Minibinder design against L-2-amino-thiazoline-4-carboxylic acid hydrolase

The target is a bacterial L-2-amino-thiazoline-4-carboxylic acid hydrolase.

Target sequence: MTMSVIEQAQIQAQVLVPLVKALQAELGDARANALVRKALGELYRGFGEEFWKAKNEADLGKAVSSAFKTYARDDALAYDVIAQTYDAFAFDVKRCAYAEFYKALGEPELGFLLVCTADFATAEGFGPDVRLTRTQTIMQGADHCDFRYRRDPESSQ

Starting binder sequence: MSLFDFLRELAQEDPDKYRRIYDRYLEDFKDFNDGTGDSFSDKYLNSLASPIAVPIFKAFLEEQ

A model of the two together, with the target as the first chain:
Amino acid sequence: MTMSVIEQAQIQAQVLVPLVKALQAELGDARANALVRKALGELYRGFGEEFWKAKNEADLGKAVSSAFKTYARDDALAYDVIAQTYDAFAFDVKRCAYAEFYKALGEPELGFLLVCTADFATAEGFGPDVRLTRTQTIMQGADHCDFRYRRDPESSQ
Amino acid sequence: MSLFDFLRELAQEDPDKYRRIYDRYLEDFKDFNDGTGDSFSDKYLNSLASPIAVPIFKAFLEEQ
């Protein structure tokens, strides 16, 4: 039986949650969270770079939508696509199993640090002309996550 | 490199400082997991978690 993506995330949490809590106890929350954010930022930027190169797809809507099908696998996400074009992919996540899990643990702040922060770092890896905006998340208490990917000529430096 | 190998080598480099954090992590791991398991010997936990956990520990060391 193949393990679902949310089951894999739950197993990862068995290590990552106590690790972050140990660092928080040693350094205080602010410093520990900053270290975690930096390390995961570097890691996920690299994953984004590898994905973008391997996909080799100029259509932004096609490329980004294929990345999110993996995260939505096994009913982990329910989302509504608002726009999918060569230069944009916009969607709203209406239900998120990762948020349900971390909220049930009483740890939505850790869930945001460990899961939701990765989205911006991954997008940075896609390329200098790809921009993600997202102003709210279910993990933080909103009723949806408002993902807006677009191609931005001004960020091509 | 696995999380087990990475943490073991770091604990040897500065045993007083790194052992305290390492032992606290193991205690927290057992508490979170109802006193069962050992992340270092569980190949499945190690393989899923190491790619994320190792960079976090490296960032901690760079701040020291």

All structures and binding effects described here are computational predictions, and none has been checked by experiment.

Trial 1 introduces F29W+F32Y and ranks worse than the starting design, which remains the reference. Both phenylalanines sit in the binder's second helix and pack on target Q14 and P18, with F29 also reaching target V15, and F32 reaching target V17 and L105. A larger ring or an added hydroxyl may fit poorly on this largely nonpolar patch, but the variant cannot be placed reliably and the two effects cannot be separated.

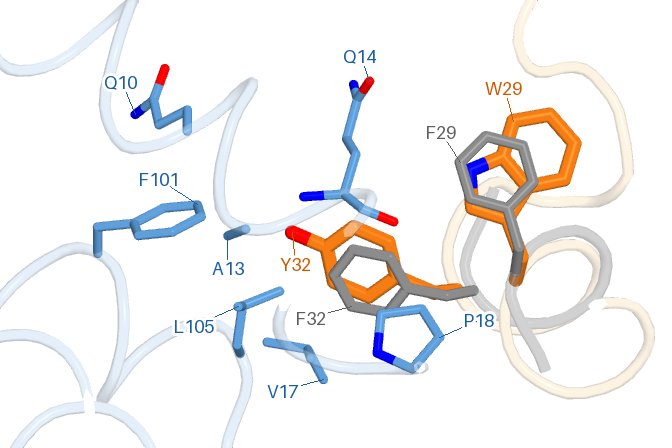
F29W+F32Y near target Q14, V17, P18 and L105, with old side chains in gray, new ones in orange and target residues in blue. Here and below, any dashes link polar atoms that lie close in one sampled model; the text goes by what most predictions agree on, which may be fewer bonds.

Trial 2, F57Y, is predicted to bind more weakly. F57, in the binder's third helix, rests against target L19. The variant's binding mode is uncertain, though a leucine offers a hydroxyl no hydrogen-bond partner, which could explain the loss.

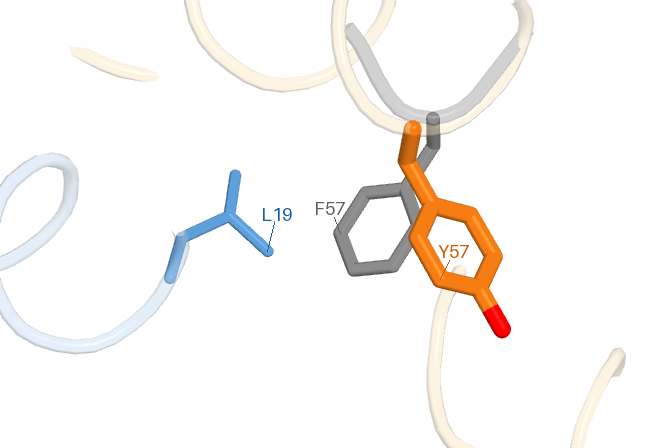
F57Y beside target L19.

In trial 3, E63L, predicted affinity falls. E63 lies in the binder's C-terminal tail and packs on target L35, so leucine might seem a natural match. The old contact does not explain the result, and modeling yields no dependable new ones.

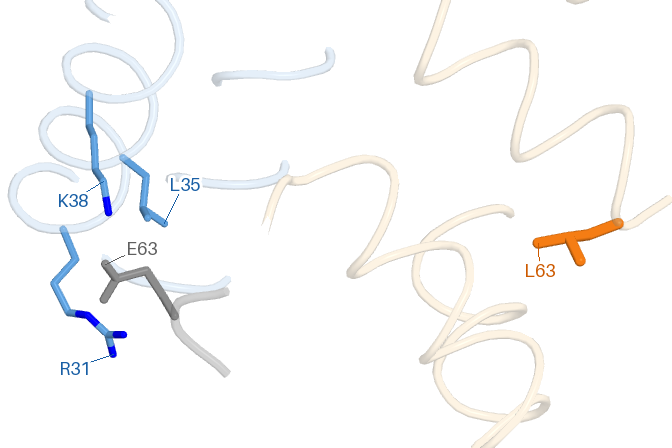
E63L near target R31, L35 and K38, with the variant overlaid on the reference pose.

Trial 4 tests A59Y, which is predicted to impair binding. A59 contacts target L35 from the third helix with only a methyl group. There may be too little room for a tyrosine ring, although the variant has no trustworthy placement to confirm a clash.

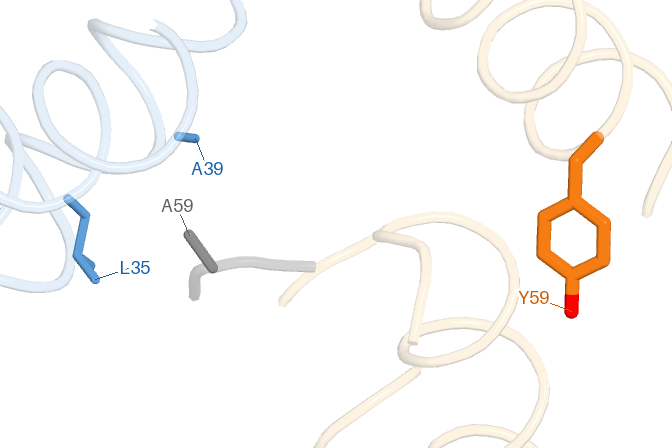
A59Y near target L35 and A39, with the variant superimposed on the reference pose.

Trial 5 combines F32L+A53V+F60I and ranks far worse. It removes two aromatic rings, F32 from the patch around target P18 and F60 from target L23, L27 and L35. It also enlarges A53, which only grazes target V15, L16 and L19. Lost packing and added crowding are both plausible, but the complex is too uncertain to apportion blame.

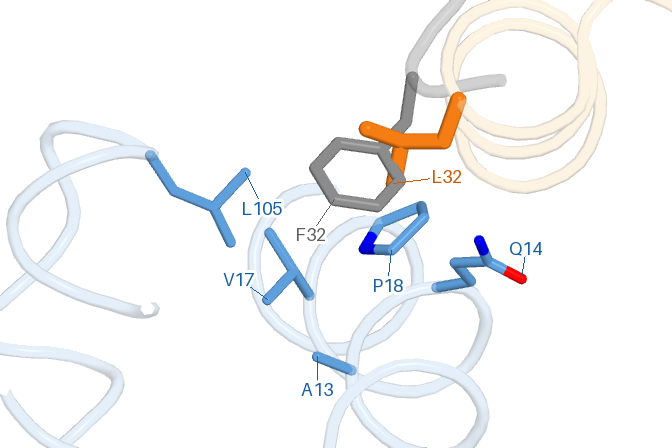
F32L among target A13, Q14, V17, P18 and L105.

With F32Q in trial 6, predicted affinity decreases. Where glutamine would sit is unresolved. As a single mutation, however, it shows that position 32 matters in its own right, probably because a flexible polar amide cannot replace a flat ring against target V17, P18 and L105.

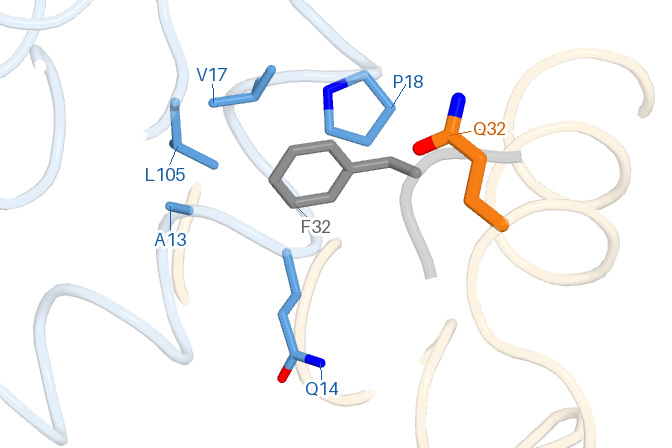
F32Q near target V17, P18 and L105, with the variant laid over the reference pose.

Trial 7, R24H+A59G+F60L, ranks worse. In the reference, the long side chain of R24 lies across target A22 and A25, while A59 and F60 share target L35. Each replacement is shorter or smaller, and glycine also tends to destabilize helices. No convincing complex emerges, so reduced coverage is only a possible cause.

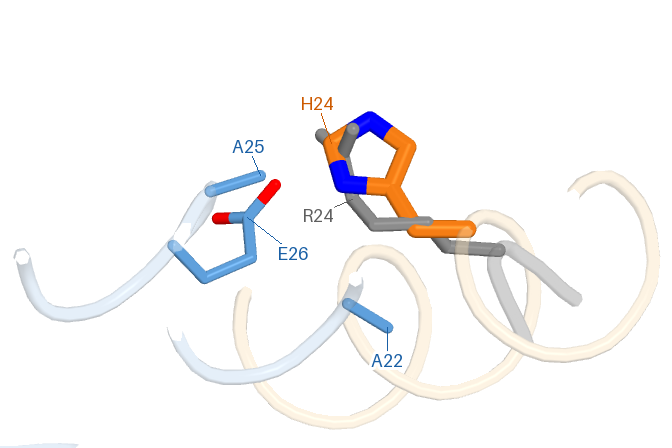
R24H next to target A22, A25 and E26.

Trial 8 makes Y25A+F32V and is predicted to bind more weakly. Y25 covers target P18 and L19 from the second helix, and F32 also leans on that proline. Aromatic faces pack well against proline rings, so removing both plausibly weakens this patch, though the new contacts cannot be established.

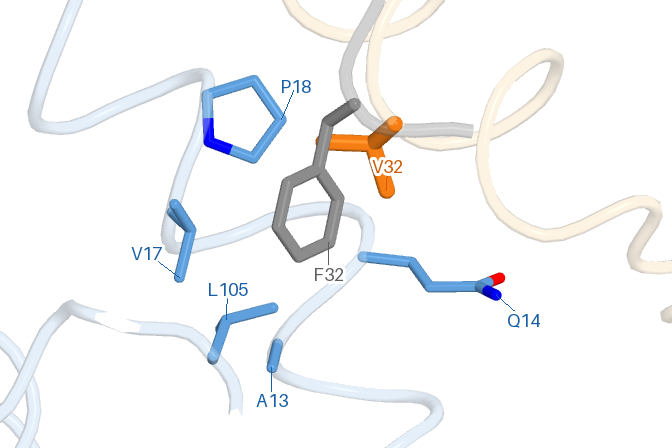
F32V beside target Q14, V17, P18 and L105.

For trial 9, Y25W+I56V+F60I, predicted affinity falls. The ring facing target P18 and L19 grows, while the third helix loses bulk at I56, which packs on target L19, V36 and L40, and at F60. The variant's orientation is unclear. All three replacements are hydrophobic, which suggests that shape matters here as well as nonpolar character.

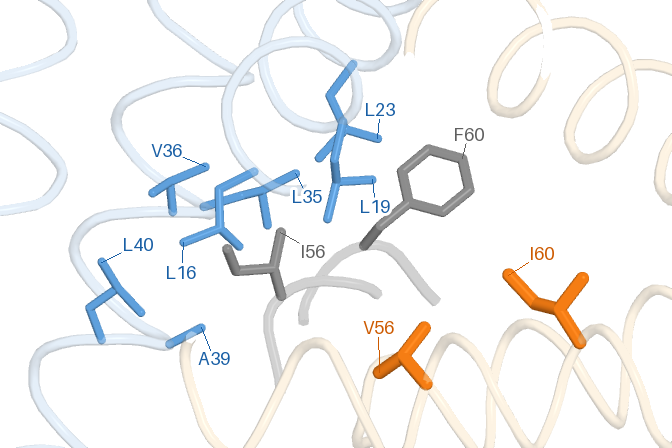
I56V and F60I near target L19, L23, L35, V36 and L40, with the variant overlaid on the reference pose.

Trial 10 introduces A49Q+A53V+I56M, and the combination is predicted to impair binding. A49 sits against target V15, A53 lies just short of target V15, L16 and L19, and I56 meets target L19, V36 and L40. Larger or longer side chains along this face might hold the third helix away from the target, but there is no reliable structure to check this against.

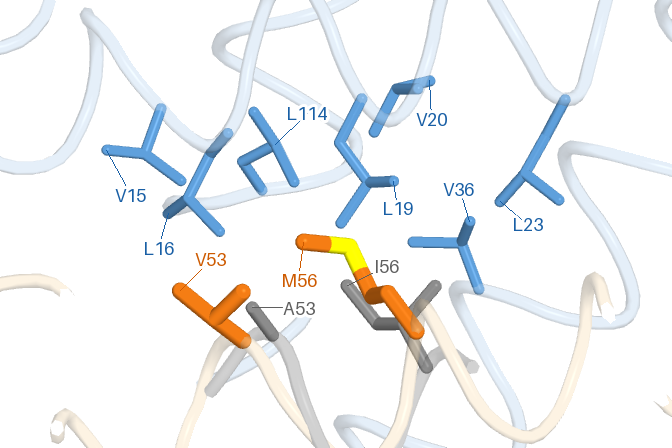
A53V and I56M near target V15, L16, L19 and V36.

Trial 11, Y25V+L48A, ranks worse. It trims the ring that covers target P18 and L19 and the leucine that packs on target Q8 and I11. L48 also hydrogen-bonds to target Q12 through its backbone, which alanine could do in principle. Lost side-chain packing is thus the likelier cause, although the variant's position on the target is undetermined.

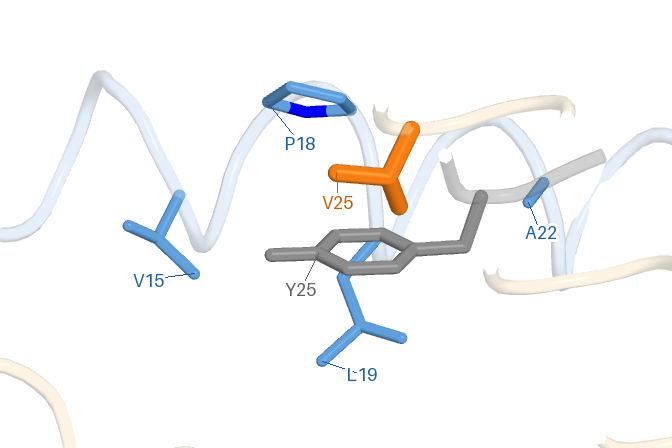
Y25V near target V15, P18, L19 and A22.

With D28N+F40Y in trial 12, predicted affinity rises sharply. In the second helix, N28 keeps the packing that D28 had on target P18 and adds a hydrogen bond to its backbone. An asparagine amide can donate to a backbone carbonyl, which a charged aspartate cannot. In the following loop, F40 had no consistent target contact, whereas Y40 packs on target I11, a contact that binder L45 loses. Either mutation could account for the gain, and both enter the new reference.

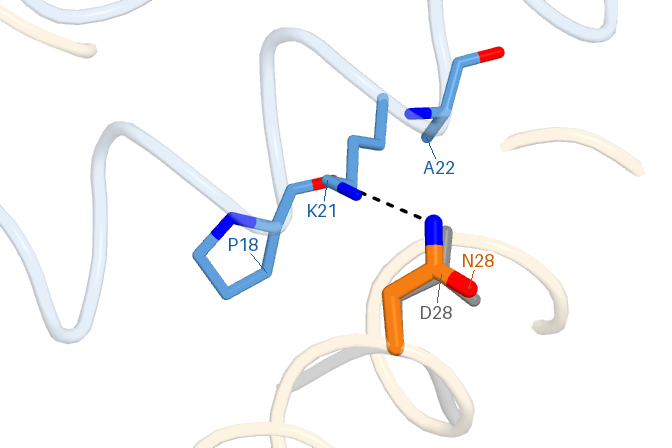
D28N beside target P18, K21 and A22.

Trial 13 adds R24L+A53P+F60A to that reference and is predicted to bind far more weakly. It shortens the side chain lying over target A22 and A25, strips the ring from target L23, L27 and L35, and puts proline inside the third helix. Proline lacks the backbone NH needed for helical hydrogen bonding, so distortion may compound the lost packing. No credible complex is obtained, and the reference is unchanged.

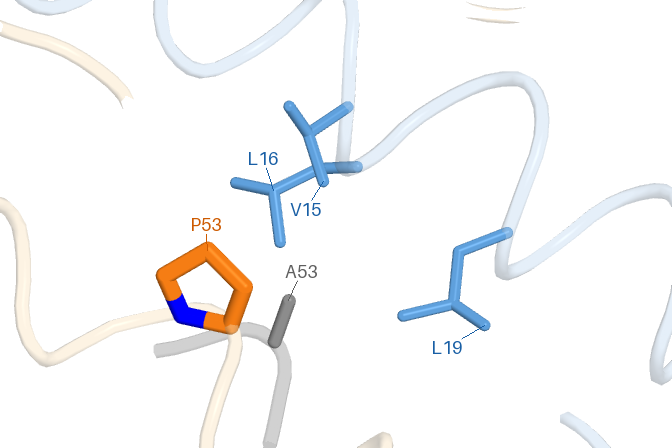
A53P near target V15, L16 and L19.

Trial 14, D38M+L48Y+Q64D, is predicted to improve binding. In the binder's loop, D38 only brushed target Q14, while the longer, uncharged M38 packs on target Q10 and Q14. Y48 keeps the leucine's contacts with target M3, Q8 and I11 and its backbone hydrogen bond to target Q12. At the terminus, Q64 had no stable contact and D64 just reaches target R31, whose charge is complementary.

Nearby, binder F32 gains target A13, and binder Y40 now packs on target Q14 and hydrogen-bonds to it through its own backbone. Binder N33 loses its bond to the backbone of that glutamine. Closer packing around target Q14 is a reasonable explanation, but no mutation is isolated. All three are carried into the reference.

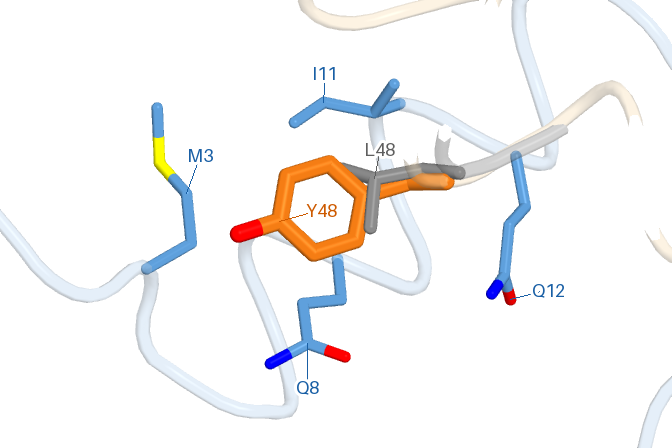
L48Y against target M3, Q8, I11 and Q12.

In trial 15, I21V, predicted affinity increases. Valine is one carbon smaller and keeps this second-helix position's contacts with target L23 and E26 while giving up target A22. Elsewhere, F4 in the binder's first helix gains packing on target V15 and L19, and binder A59 and E63 lose target L35. The smaller side chain may let the helices settle differently, which would make the benefit indirect. This variant becomes the reference.

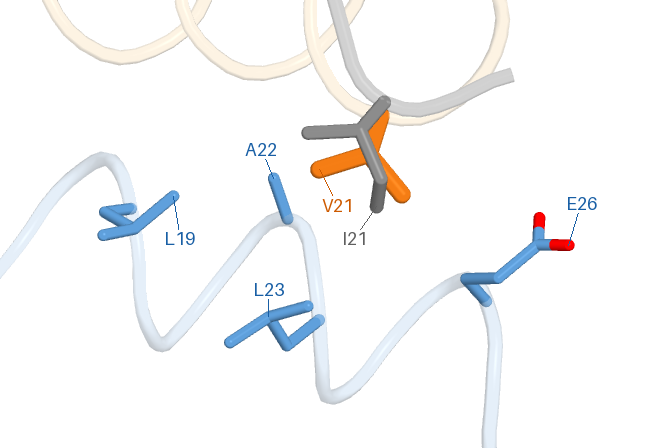
I21V near target L19, A22, L23 and E26.

Trial 16 tests P51K+I52Q and ranks far worse. Lysine, like proline before it, makes only marginal contact with target L43. I52 packs on target Q12, L16 and L43, whereas Q52 trades target L43 for L40 and hydrogen-bonds to target Y44. Binder Y25 gains a hydrogen bond to the backbone of target V15, and binder A49 and A59 pick up target Q12 and L35, respectively. However, binder F4 loses target V15 and L19, and binder R20 no longer packs on target E26. The new hydrogen bonds may not repay the cost of placing an amide among leucines and loosening the packing elsewhere.

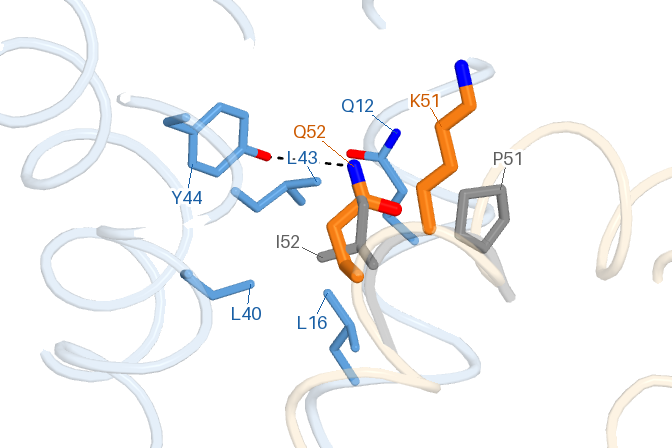
P51K+I52Q near target Q12, L16, L40, L43 and Y44.

Trial 17, Y44E+S50G+I52Q, is predicted to bind more weakly. Binder Y44 packs on target M3 and I11, while E44 retains only target M3. Position 50 has no lasting target contact as serine or glycine. Q52 again shifts from target L43 to L40 and bonds to target Y44. Binder A59 regains target L35, but binder F4 again loses target V15 and L19, and binder M38 loses target Q14. The recurring pattern points to I52Q as a contributor, although it is never tested alone. The reference stays as it is.

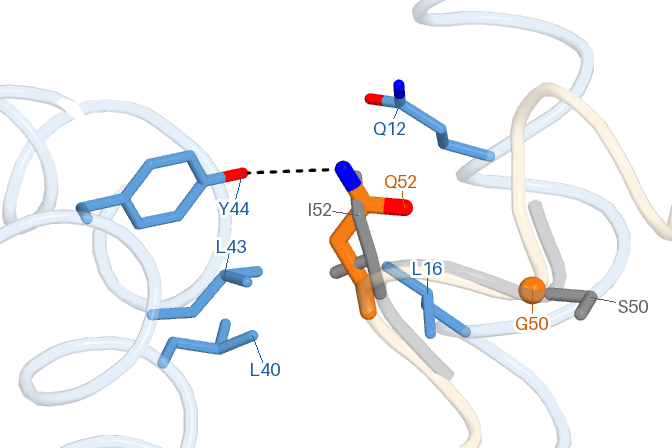
S50G and I52Q near target Q12, L16, L40, L43 and Y44.

The best design overall is the reference from trial 15, which carries I21V+D28N+D38M+F40Y+L48Y+Q64D. It ranks far better than the starting design, and its interface is modeled with confidence.

Final binder sequence: MSLFDFLRELAQEDPDKYRRVYDRYLENFKDFNDGTGMSYSDKYLNSYASPIAVPIFKAFLEED

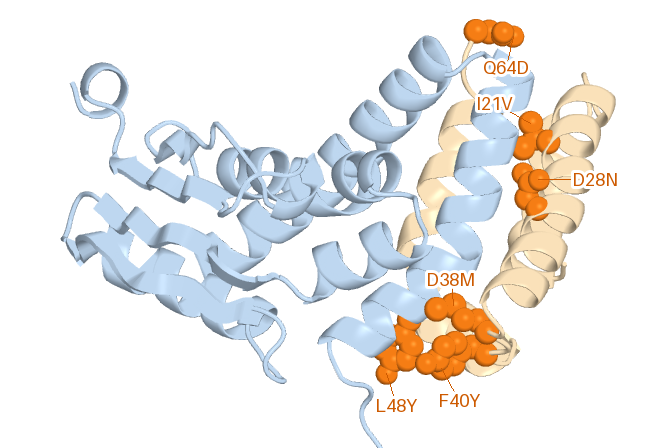
The final complex, with the target in pale blue, the binder in pale orange and side chains that differ from the start as orange spheres.

The predictions favor a binder that covers the nonpolar surface of the target's N-terminal helix with closely fitted side chains. Aromatic binder residues Y25, F29 and F32 surround target P18, and binder F4 and F57 meet target L19. The third helix supplies branched hydrophobic residues, I52 against target L16 and L43 and I56 against target L19, V36 and L40, along with the ring of F60 against target L23, L27 and L35. Nearer the target's N-terminus, the favored design has binder M38 on target Q10, Q14 and F101, and tyrosines at binder positions 40, 44 and 48 on target M3 and I11. The models prefer valine to isoleucine at binder position 21 and are consistent with keeping alanine at 49, 53 and 59.

Polar groups in the favored design have specific partners. Binder N28 bonds to the backbone of target P18, binder N33 and the backbone of Y40 bond to target Q14, and binder R20 and E63 form salt bridges with target E26 and R31, respectively. Single mutations argue against glutamine at binder position 32, tyrosine at 57 or 59, and leucine at 63. Less directly, the combined trials argue against shrinking the rings at 25 and 60, putting proline at 53, or exchanging the hydrophobic packing at 52 for a hydrogen bond.